The surface this nanobody covers is largely hydrophobic: aromatic and aliphatic side chains from strands, helices and a loop, bordered by a polar rim that carries a glutamate and an aspartate. It belongs to the ribosomal silencing factor RsfS from Planctomycetota.

Target sequence: MSSLERACLCARVCEQFKGQDIVVLDVTKITPLFDYFIITTANNQRQAHAIAEEIRVLMKQDHANRRNIEGKDSNWILGDYGDVVLHIFTDDARELYDLERLWGDAPQLDWQSHKPADSQ

Starting nanobody sequence: EVQLVESGGGVVQPGGSLRLSCAASGFLFRLYNMEWVRQAPGKGPEWVSSIDFSGLKTLYADSVKGRFTISRDNSKNTLYLQMNSLRPEDTALYYCARGLPLGPVLRGGSYEYSSQGTLVTVSS

Folding the sequences together gives this model.
Amino acid sequence: MSSLERACLCARVCEQFKGQDIVVLDVTKITPLFDYFIITTANNQRQAHAIAEEIRVLMKQDHANRRNIEGKDSNWILGDYGDVVLHIFTDDARELYDLERLWGDAPQLDWQSHKPADSQ
Amino acid sequence: EVQLVESGGGVVQPGGSLRLSCAASGFLFRLYNMEWVRQAPGKGPEWVSSIDFSGLKTLYADSVKGRFTISRDNSKNTLYLQMNSLRPEDTALYYCARGLPLGPVLRGGSYEYSSQGTLVTVSS
């Protein structure tokens, strides 16, 4: 799967688990380090853990490229999948850190219009 | 578990140079802004320099600007501080600290200090 397809898959998982205010930032033109940030708000830790775990399972890398989820018990969960980075915030933390304004030059991807492709 | 281990300190004469290293483990180093902080004997912590996750954006305290250079190697999970033209007032215990992930580079953001730090002594 491309990084675009992985980012859209992450966004659909956020939606499936009732994550709020799902945003996909396209940072491909801003930094060579990452392609997409997926940002969502969770109302509680149980919901946040469910989103993070499902994405971890779907994004599973081979054992040589293990990426970790950080902040599982915090107000900001980070999932580093290389070219795709997941951000699950509480509402207060999302407002405080304001990652979307910091990265405001990045276009927002219309992830809902992208359909999952069969694996190549 | 987050670990930050500093090295490279020592005793040097005024005008000398040192390069400090900070080996990071237990977190996604490449996502985090990083900082150097120092504490001179009998004084509180003083922010020295910050670098963003990309290594491209840097900030320096006025007292070290032009003499110190912060850098990082994300492939080695290591932060550096090149210190040139050292002065007696640079004598301190130097710590690295973890800032915000993917956030703005700030003076004196959230800190996680090493338990040891590395001592720099500048004396004639």
């Amino acid at each position: 799967m491309s990084s675009l397809e992985r980012a859209c898959l992450c966004a659909r998982v956020c939606e499936q688990f009732k994550g709020q205010d799902i945003v996909v930032l396209d940072v491909t033109k801003i930094t060579p380090l990452f392609d997409y940030f997926i940002i969502t708000t969770a109302n509680n830790q149980r919901q946040a853990h469910a989103i993070a775990e499902e994405i971890r399972v779907l994004m599973k890398q081979d054992h040589a490229n293990r990426r970790n989820i950080e902040g599982k018990d915090s107000n900001w969960i980070l999932g580093d999948y290389g070219d795709v980075v997941l951000h699950i915030f509480t509402d207060d933390a999302r407002e405080l850190y304001d990652l979307e304004r910091l990265w405001g030059d990045a276009p927002q991807l219309d992830w809902q219009s992208h359909k999952p492709a069969d694996s190549q | 578990e987050v670990q930050l281990v500093e090295s490279g300190g020592g005793v040097v004469q005024p005008g000398g140079s040192l390069r400090l290293s900070c080996a990071a483990s237990g977190f996604l180093f490449r996502l985090y802004n990083m900082e150097w902080v120092r504490q001179a004997p009998g004084k509180g912590p003083e922010w020295v320099s910050s670098i963003d996750f990309s290594g491209l954006k840097t900030l320096y305290a006025d007292s070290v600007k032009g003499r110190f250079t912060i850098s990082r190697d994300n492939s080695k999970n290591t932060l550096y501080l090149q210190m040139n033209s050292l002065r007696p007032e640079d004598t301190a215990l130097y710590y690295c600290a973890r800032g915000l992930p993917l956030g703005p580079v700030l003076r004196g953001g959230s800190y996680e200090y090493s338990s040891q730090g590395t001592l720099v002594t500048v004396s004639s």

Nothing here rests on binding measurements; every structure and outcome is computed. Residues are numbered sequentially along each chain, without an antibody numbering scheme. Each step makes one or more swaps in the incumbent, the best design so far, and is judged against it.

What happens with L102R, in the binder's third antigen-binding loop, CDR3?

Prediction: The variant underperforms in silico by a wide margin. The binder's Leu102 rests against target Phe34 and Phe37, and its backbone hydrogen-bonds to target Trp103. With arginine, no reliable binding arrangement emerges, probably because a charge is costly to bury among aromatic rings.

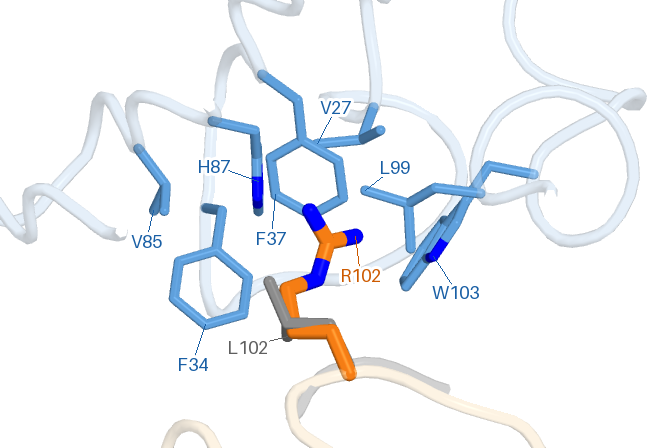
L102R is laid onto the earlier pose near target Phe34, Phe37 and Trp103, with the old side chain gray, the new one orange and target residues blue. The close-ups each come from a single predicted structure, whose polar contacts are dashed; only those that persist from model to model count as bonds in the text.

How do L100P and L106R, both in CDR3, fare together?

Prediction: The pair is inferior by the score. Binder Leu100 lies against target Tyr97, while Leu106 has no consistent partner in this design, and the variant's placement is uncertain. Proline may constrain the loop and forfeit the tyrosine contact, but its effect cannot be separated from the arginine's.

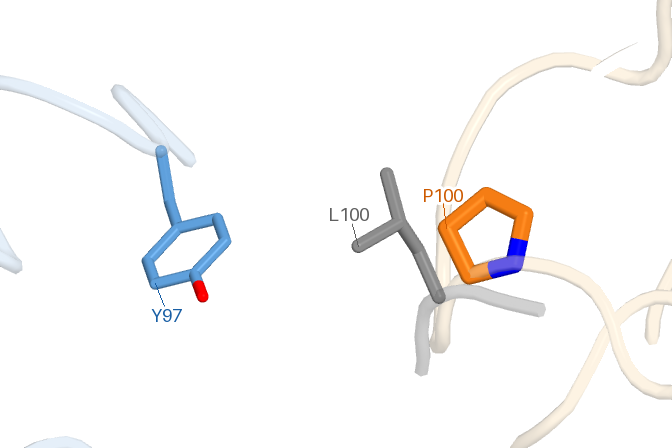
L100P is shown beside target Tyr97.

What about F53V in CDR2, combined with P101I in CDR3?

Prediction: This step underperforms heavily in silico. Binder Phe53 meets target Leu33, Phe34 and Trp103, and binder Pro101 fits against target Trp76 and Leu78. Both replacements are hydrophobic, yet the variant cannot be placed with confidence. Valine's shorter reach or the loss of proline's rigidity could be responsible.

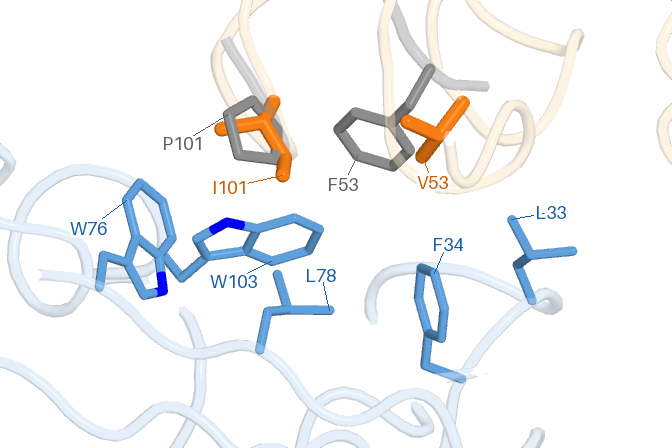
F53V and P101I appear with target Leu33, Phe34, Trp76, Leu78 and Trp103.

Where does P104M, further along CDR3, leave the design?

Prediction: It is inferior by the score, so the starting design remains the incumbent. Binder Pro104 touches the target's Leu102, whereas methionine reaches target Trp76 and Tyr97. Elsewhere, binder Leu28 picks up target Arg67 and binder Leu102 picks up target Leu78, while binder Leu100 loses Tyr97. These contacts alone do not explain the decline.

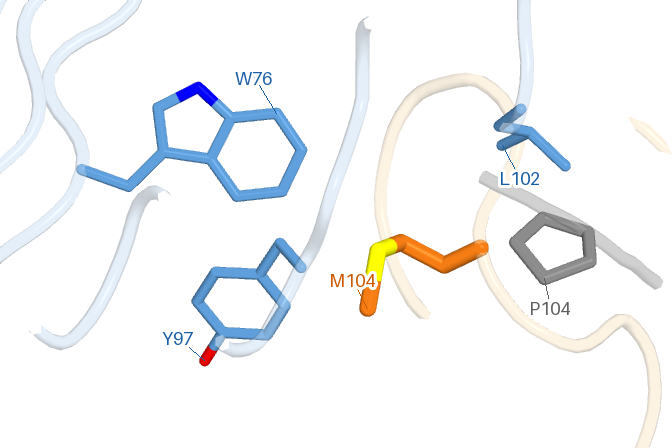
P104M is drawn with target Trp76, Tyr97 and Leu102.

What comes of introducing two charges, L28R in CDR1 and L100E in CDR3?

Prediction: The result is far inferior by the score. Binder Leu28 lies along target Glu70 and Asp80, with a backbone hydrogen bond to Glu70, and binder Leu100 contacts target Tyr97. Arginine looks suited to that acidic rim, but the variant has no dependable pose. Either swap may remove useful nonpolar packing.

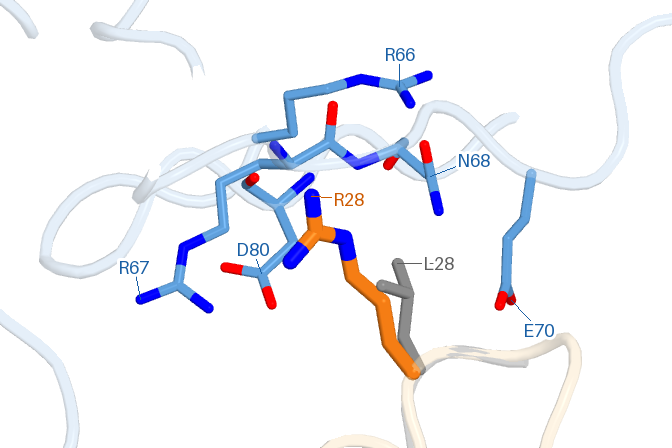
L28R is laid onto the earlier pose near target Arg67, Glu70 and Asp80.

How does the design respond to L31I, which exchanges a CDR1 leucine for its isomer?

Prediction: It greatly underperforms in silico. Binder Leu31 sits among target Phe34, Leu78 and Asp80, and with isoleucine the complex is no longer confidently modelled. Isoleucine branches closer to the backbone, which suggests that shape matters here even when size and hydrophobicity are preserved.

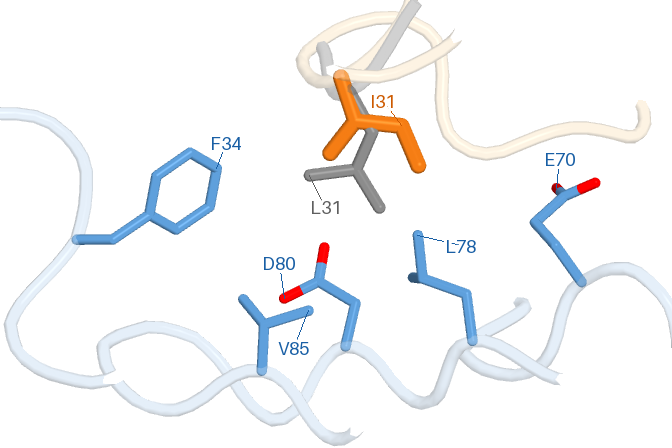
L31I is shown among target Phe34, Leu78 and Asp80.

What does P104V do in CDR3?

Prediction: This variant outperforms the incumbent in silico and takes its place. Valine trades proline's contact with the target's Leu102 for target Trp76 and Tyr97, while binder Leu100 loses Tyr97. Methionine reaches the same rings with the opposite outcome, so the partners cannot be the whole explanation. A compact, less flexible side chain may fit them at lower cost.

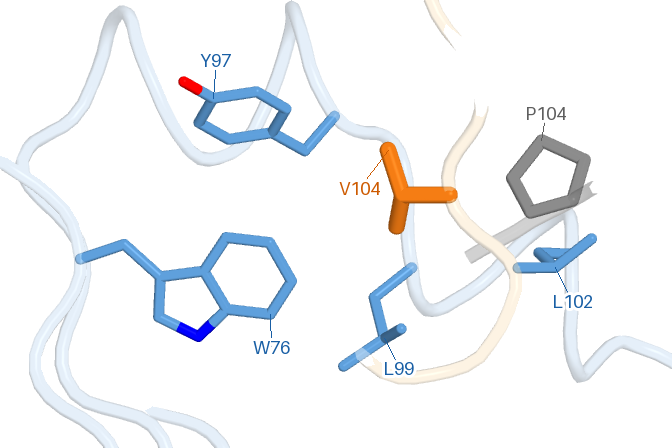
P104V appears with target Trp76, Tyr97, Leu99 and Leu102.

With Val104 carried forward, what follows from P101M and G103M in the same loop?

Prediction: By the score, the pair is far inferior. Binder Met101 keeps proline's partners, target Trp76 and Leu78, and adds Glu70. Binder Gly103 only grazes the target's Leu102, whereas Met103 packs against it and against target Trp76 and Tyr97. Binder Leu28 gains target Arg67, but binder Leu102 loses target Phe37. The added bulk may ease that leucine out of its seat, a loss that extra contacts need not repay.

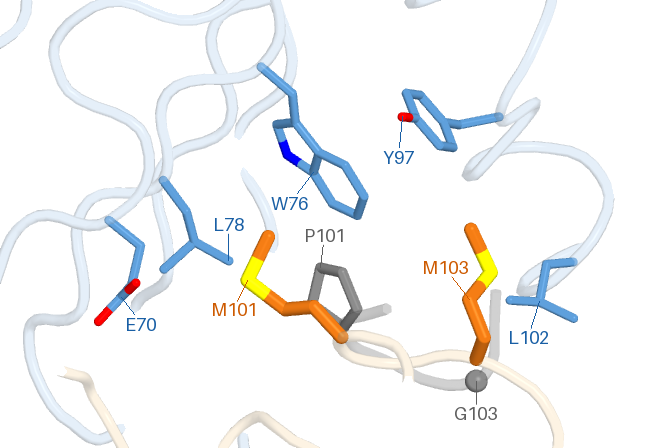
P101M and G103M are drawn with target Glu70, Trp76, Leu78, Tyr97 and Leu102.

How do the CDR1 swaps R30L and Y32H compare with the incumbent?

Prediction: They underperform sharply in silico. Binder Arg30 leans on target Phe34, forms a salt bridge with Asp80 and hydrogen-bonds to the backbone of Gly82, while binder Tyr32 rests on target Glu70. The variant finds no convincing orientation. Leucine cannot make arginine's polar interactions, a plausible cause, though histidine may contribute.

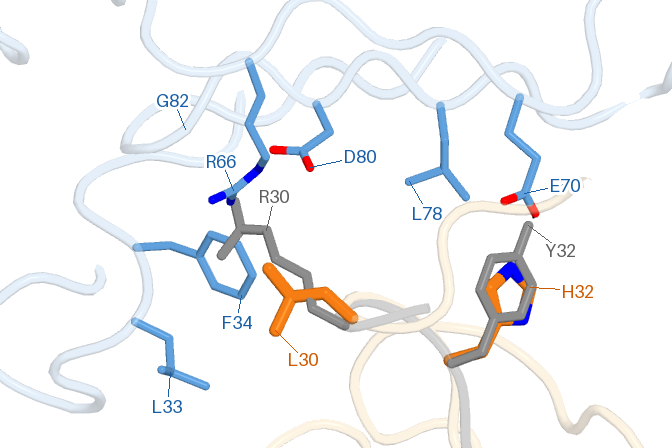
R30L and Y32H are shown near target Phe34, Glu70, Asp80 and Gly82.

And if Y32K in CDR1 is paired with P101W in CDR3?

Prediction: The combination is much inferior by the score. The incumbent sets Tyr32 against target Glu70 and Pro101 against target Trp76 and Leu78; the variant's contacts are too uncertain to read. Lysine could in principle pair with the glutamate, but tryptophan may be too large for proline's place.

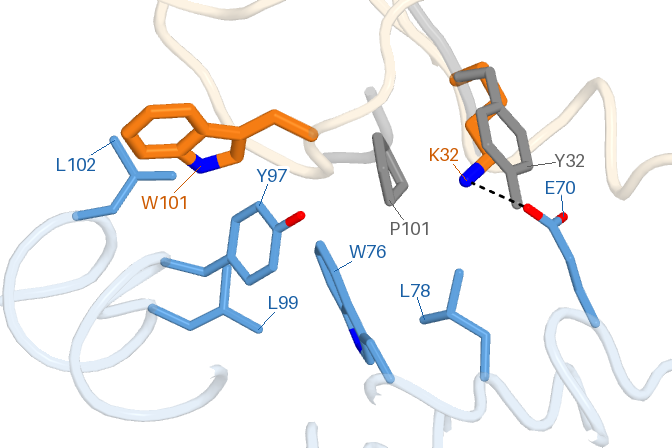
Y32K and P101W appear with target Glu70, Trp76, Leu78 and Tyr97.

What is the effect of F27H with Y32I, both in CDR1?

Prediction: In silico, this step underperforms by a large margin. Binder Phe27 only brushes target Glu70, against which binder Tyr32 packs, and no trustworthy pose remains after the swaps. Phe27 might support the loop's own shape, but the contacts do not show which swap matters.

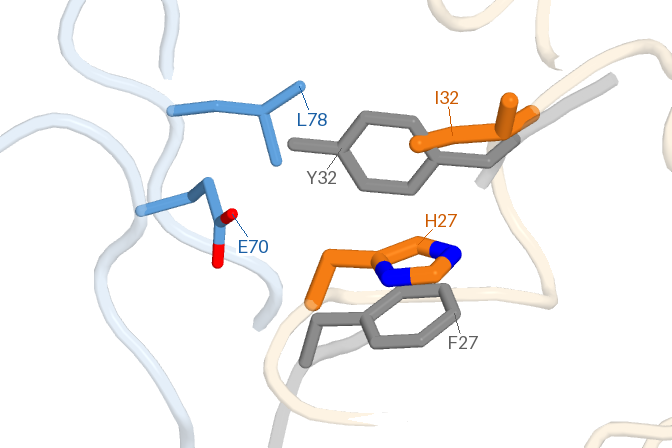
F27H and Y32I are drawn with target Glu70 and Leu78.

What results from R30M in CDR1 together with V104W in CDR3?

Prediction: The score marks this variant as far inferior. Binder Arg30 engages target Phe34, Asp80 and Gly82, and binder Val104 nestles against target Trp76 and Tyr97; after the swaps, the nanobody cannot be reliably positioned. Methionine lacks the charge for a salt bridge and tryptophan may crowd the target's rings, so either could be responsible.

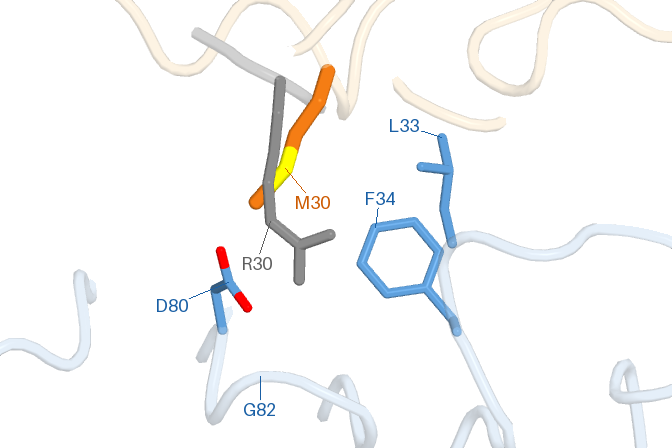
R30M appears with target Leu33, Phe34, Asp80 and Gly82.

What happens when Y32R in CDR1 accompanies L56E in CDR2?

Prediction: The variant is superior by the score, and both swaps pass into the incumbent. Where tyrosine packs against target Glu70, binder Arg32 forms a salt bridge, and binder Leu100 regains target Tyr97. Binder position 56 has no steady partner before or after. Charge pairing is a reasonable explanation, although neither swap is tested alone.

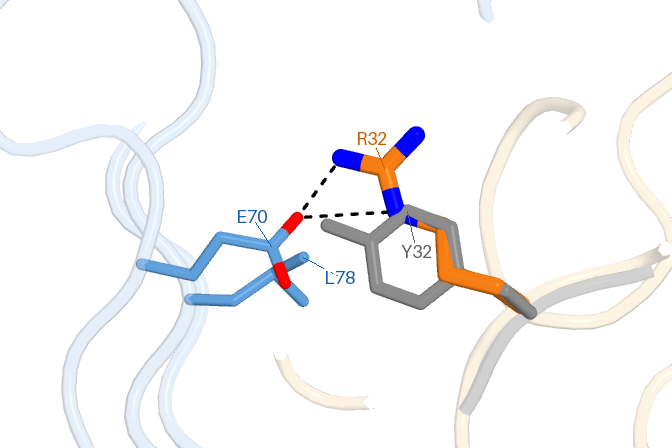
Y32R is shown beside target Glu70 and Leu78.

How does R30K in CDR1 fare alongside R98D, at the base of CDR3?

Prediction: The pair underperforms in silico. Binder Lys30 keeps none of arginine's contacts with target Phe34, Asp80 and Gly82. Binder Arg98 just skims target Glu70, its replacement has no stable partner, and the nanobody adopts a different pose. Positive charge alone may be insufficient at position 30, or the charge reversal at 98 may disturb the loops.

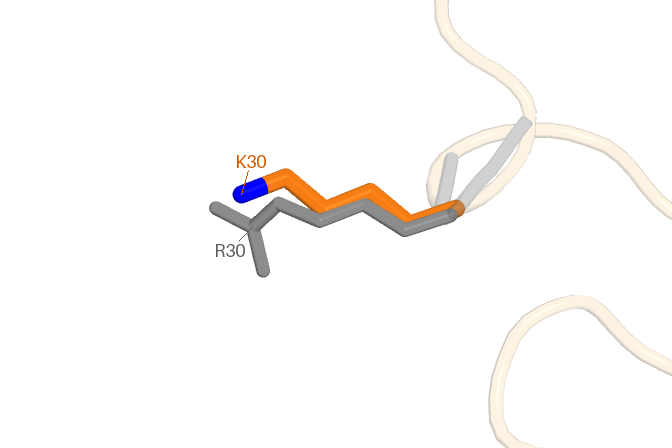
R30K is shown with the old binder laid onto the new pose and no target residue close enough to draw.

What does an aromatic ring bring to CDR1 through L28Y?

Prediction: The design becomes far inferior by the score. Binder Leu28 packs against target Asn68, Glu70 and Asp80. Tyrosine keeps the backbone hydrogen bond to Glu70, adds bonds to the backbones of Asn68 and Asp80, and lies against target Glu70, Leu78, Gly79 and Asp80. Meanwhile binder Leu106, which in the incumbent touches target Leu96 and Tyr97, loses both. The larger side chain may shift the binder at the expense of the other edge.

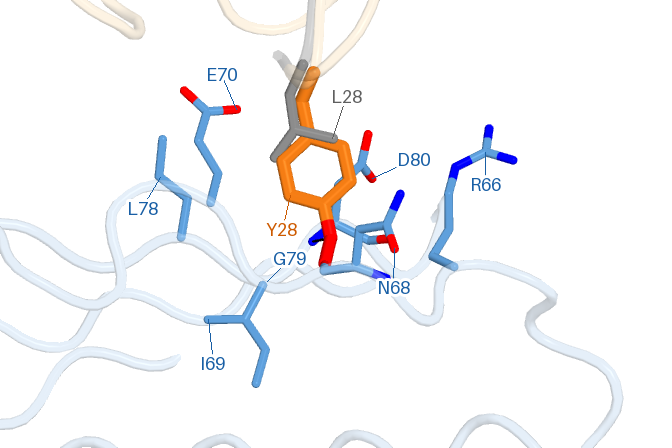
L28Y is drawn among target Asn68, Glu70, Leu78, Gly79 and Asp80.

How does CDR3 respond to L102N?

Prediction: This swap underperforms steeply in silico. Binder Leu102 sits against target Phe34 and Phe37, its backbone bonded to target Trp103, whereas asparagine leaves the complex poorly defined. Since arginine fares similarly, the position appears to need a nonpolar side chain.

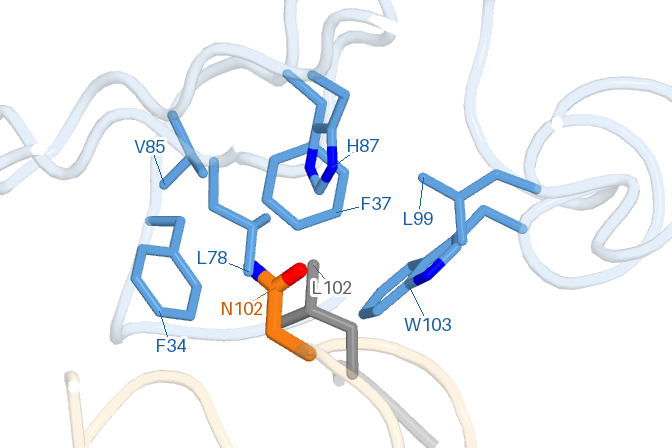
L102N is shown near target Phe34, Phe37 and Trp103.

The best design overall carries Y32R, L56E and P104V. It far outperforms the starting design in silico, and its interface is modelled with moderate confidence.

Final nanobody sequence: EVQLVESGGGVVQPGGSLRLSCAASGFLFRLRNMEWVRQAPGKGPEWVSSIDFSGEKTLYADSVKGRFTISRDNSKNTLYLQMNSLRPEDTALYYCARGLPLGVVLRGGSYEYSSQGTLVTVSS

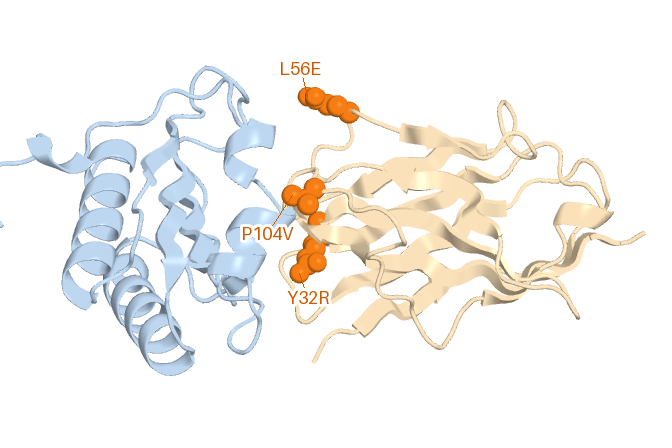
The whole final complex shows the target pale blue, the binder pale orange and the side chains from Y32R, L56E and P104V as orange spheres.

Against this target, the predictions favor a closely fitted hydrophobic center. Binder Leu31, Phe53 and Leu102 gather around target Phe34, while compact binder Pro101 and Val104 meet target Trp76, and binder Leu100 and Leu106 cover target Tyr97. At the acidic rim, they favor leucine at binder position 28 and arginines at 30 and 32, paired with target Asp80 and Glu70 respectively, though the evidence for both arginines comes from combined swaps.

Single swaps argue against polar or charged side chains at binder position 102, branching near the backbone at 31, a bulky ring at 28 and a long, flexible chain at 104. Less directly, paired swaps disfavor extra bulk at binder positions 101 and 103, even when it adds contacts.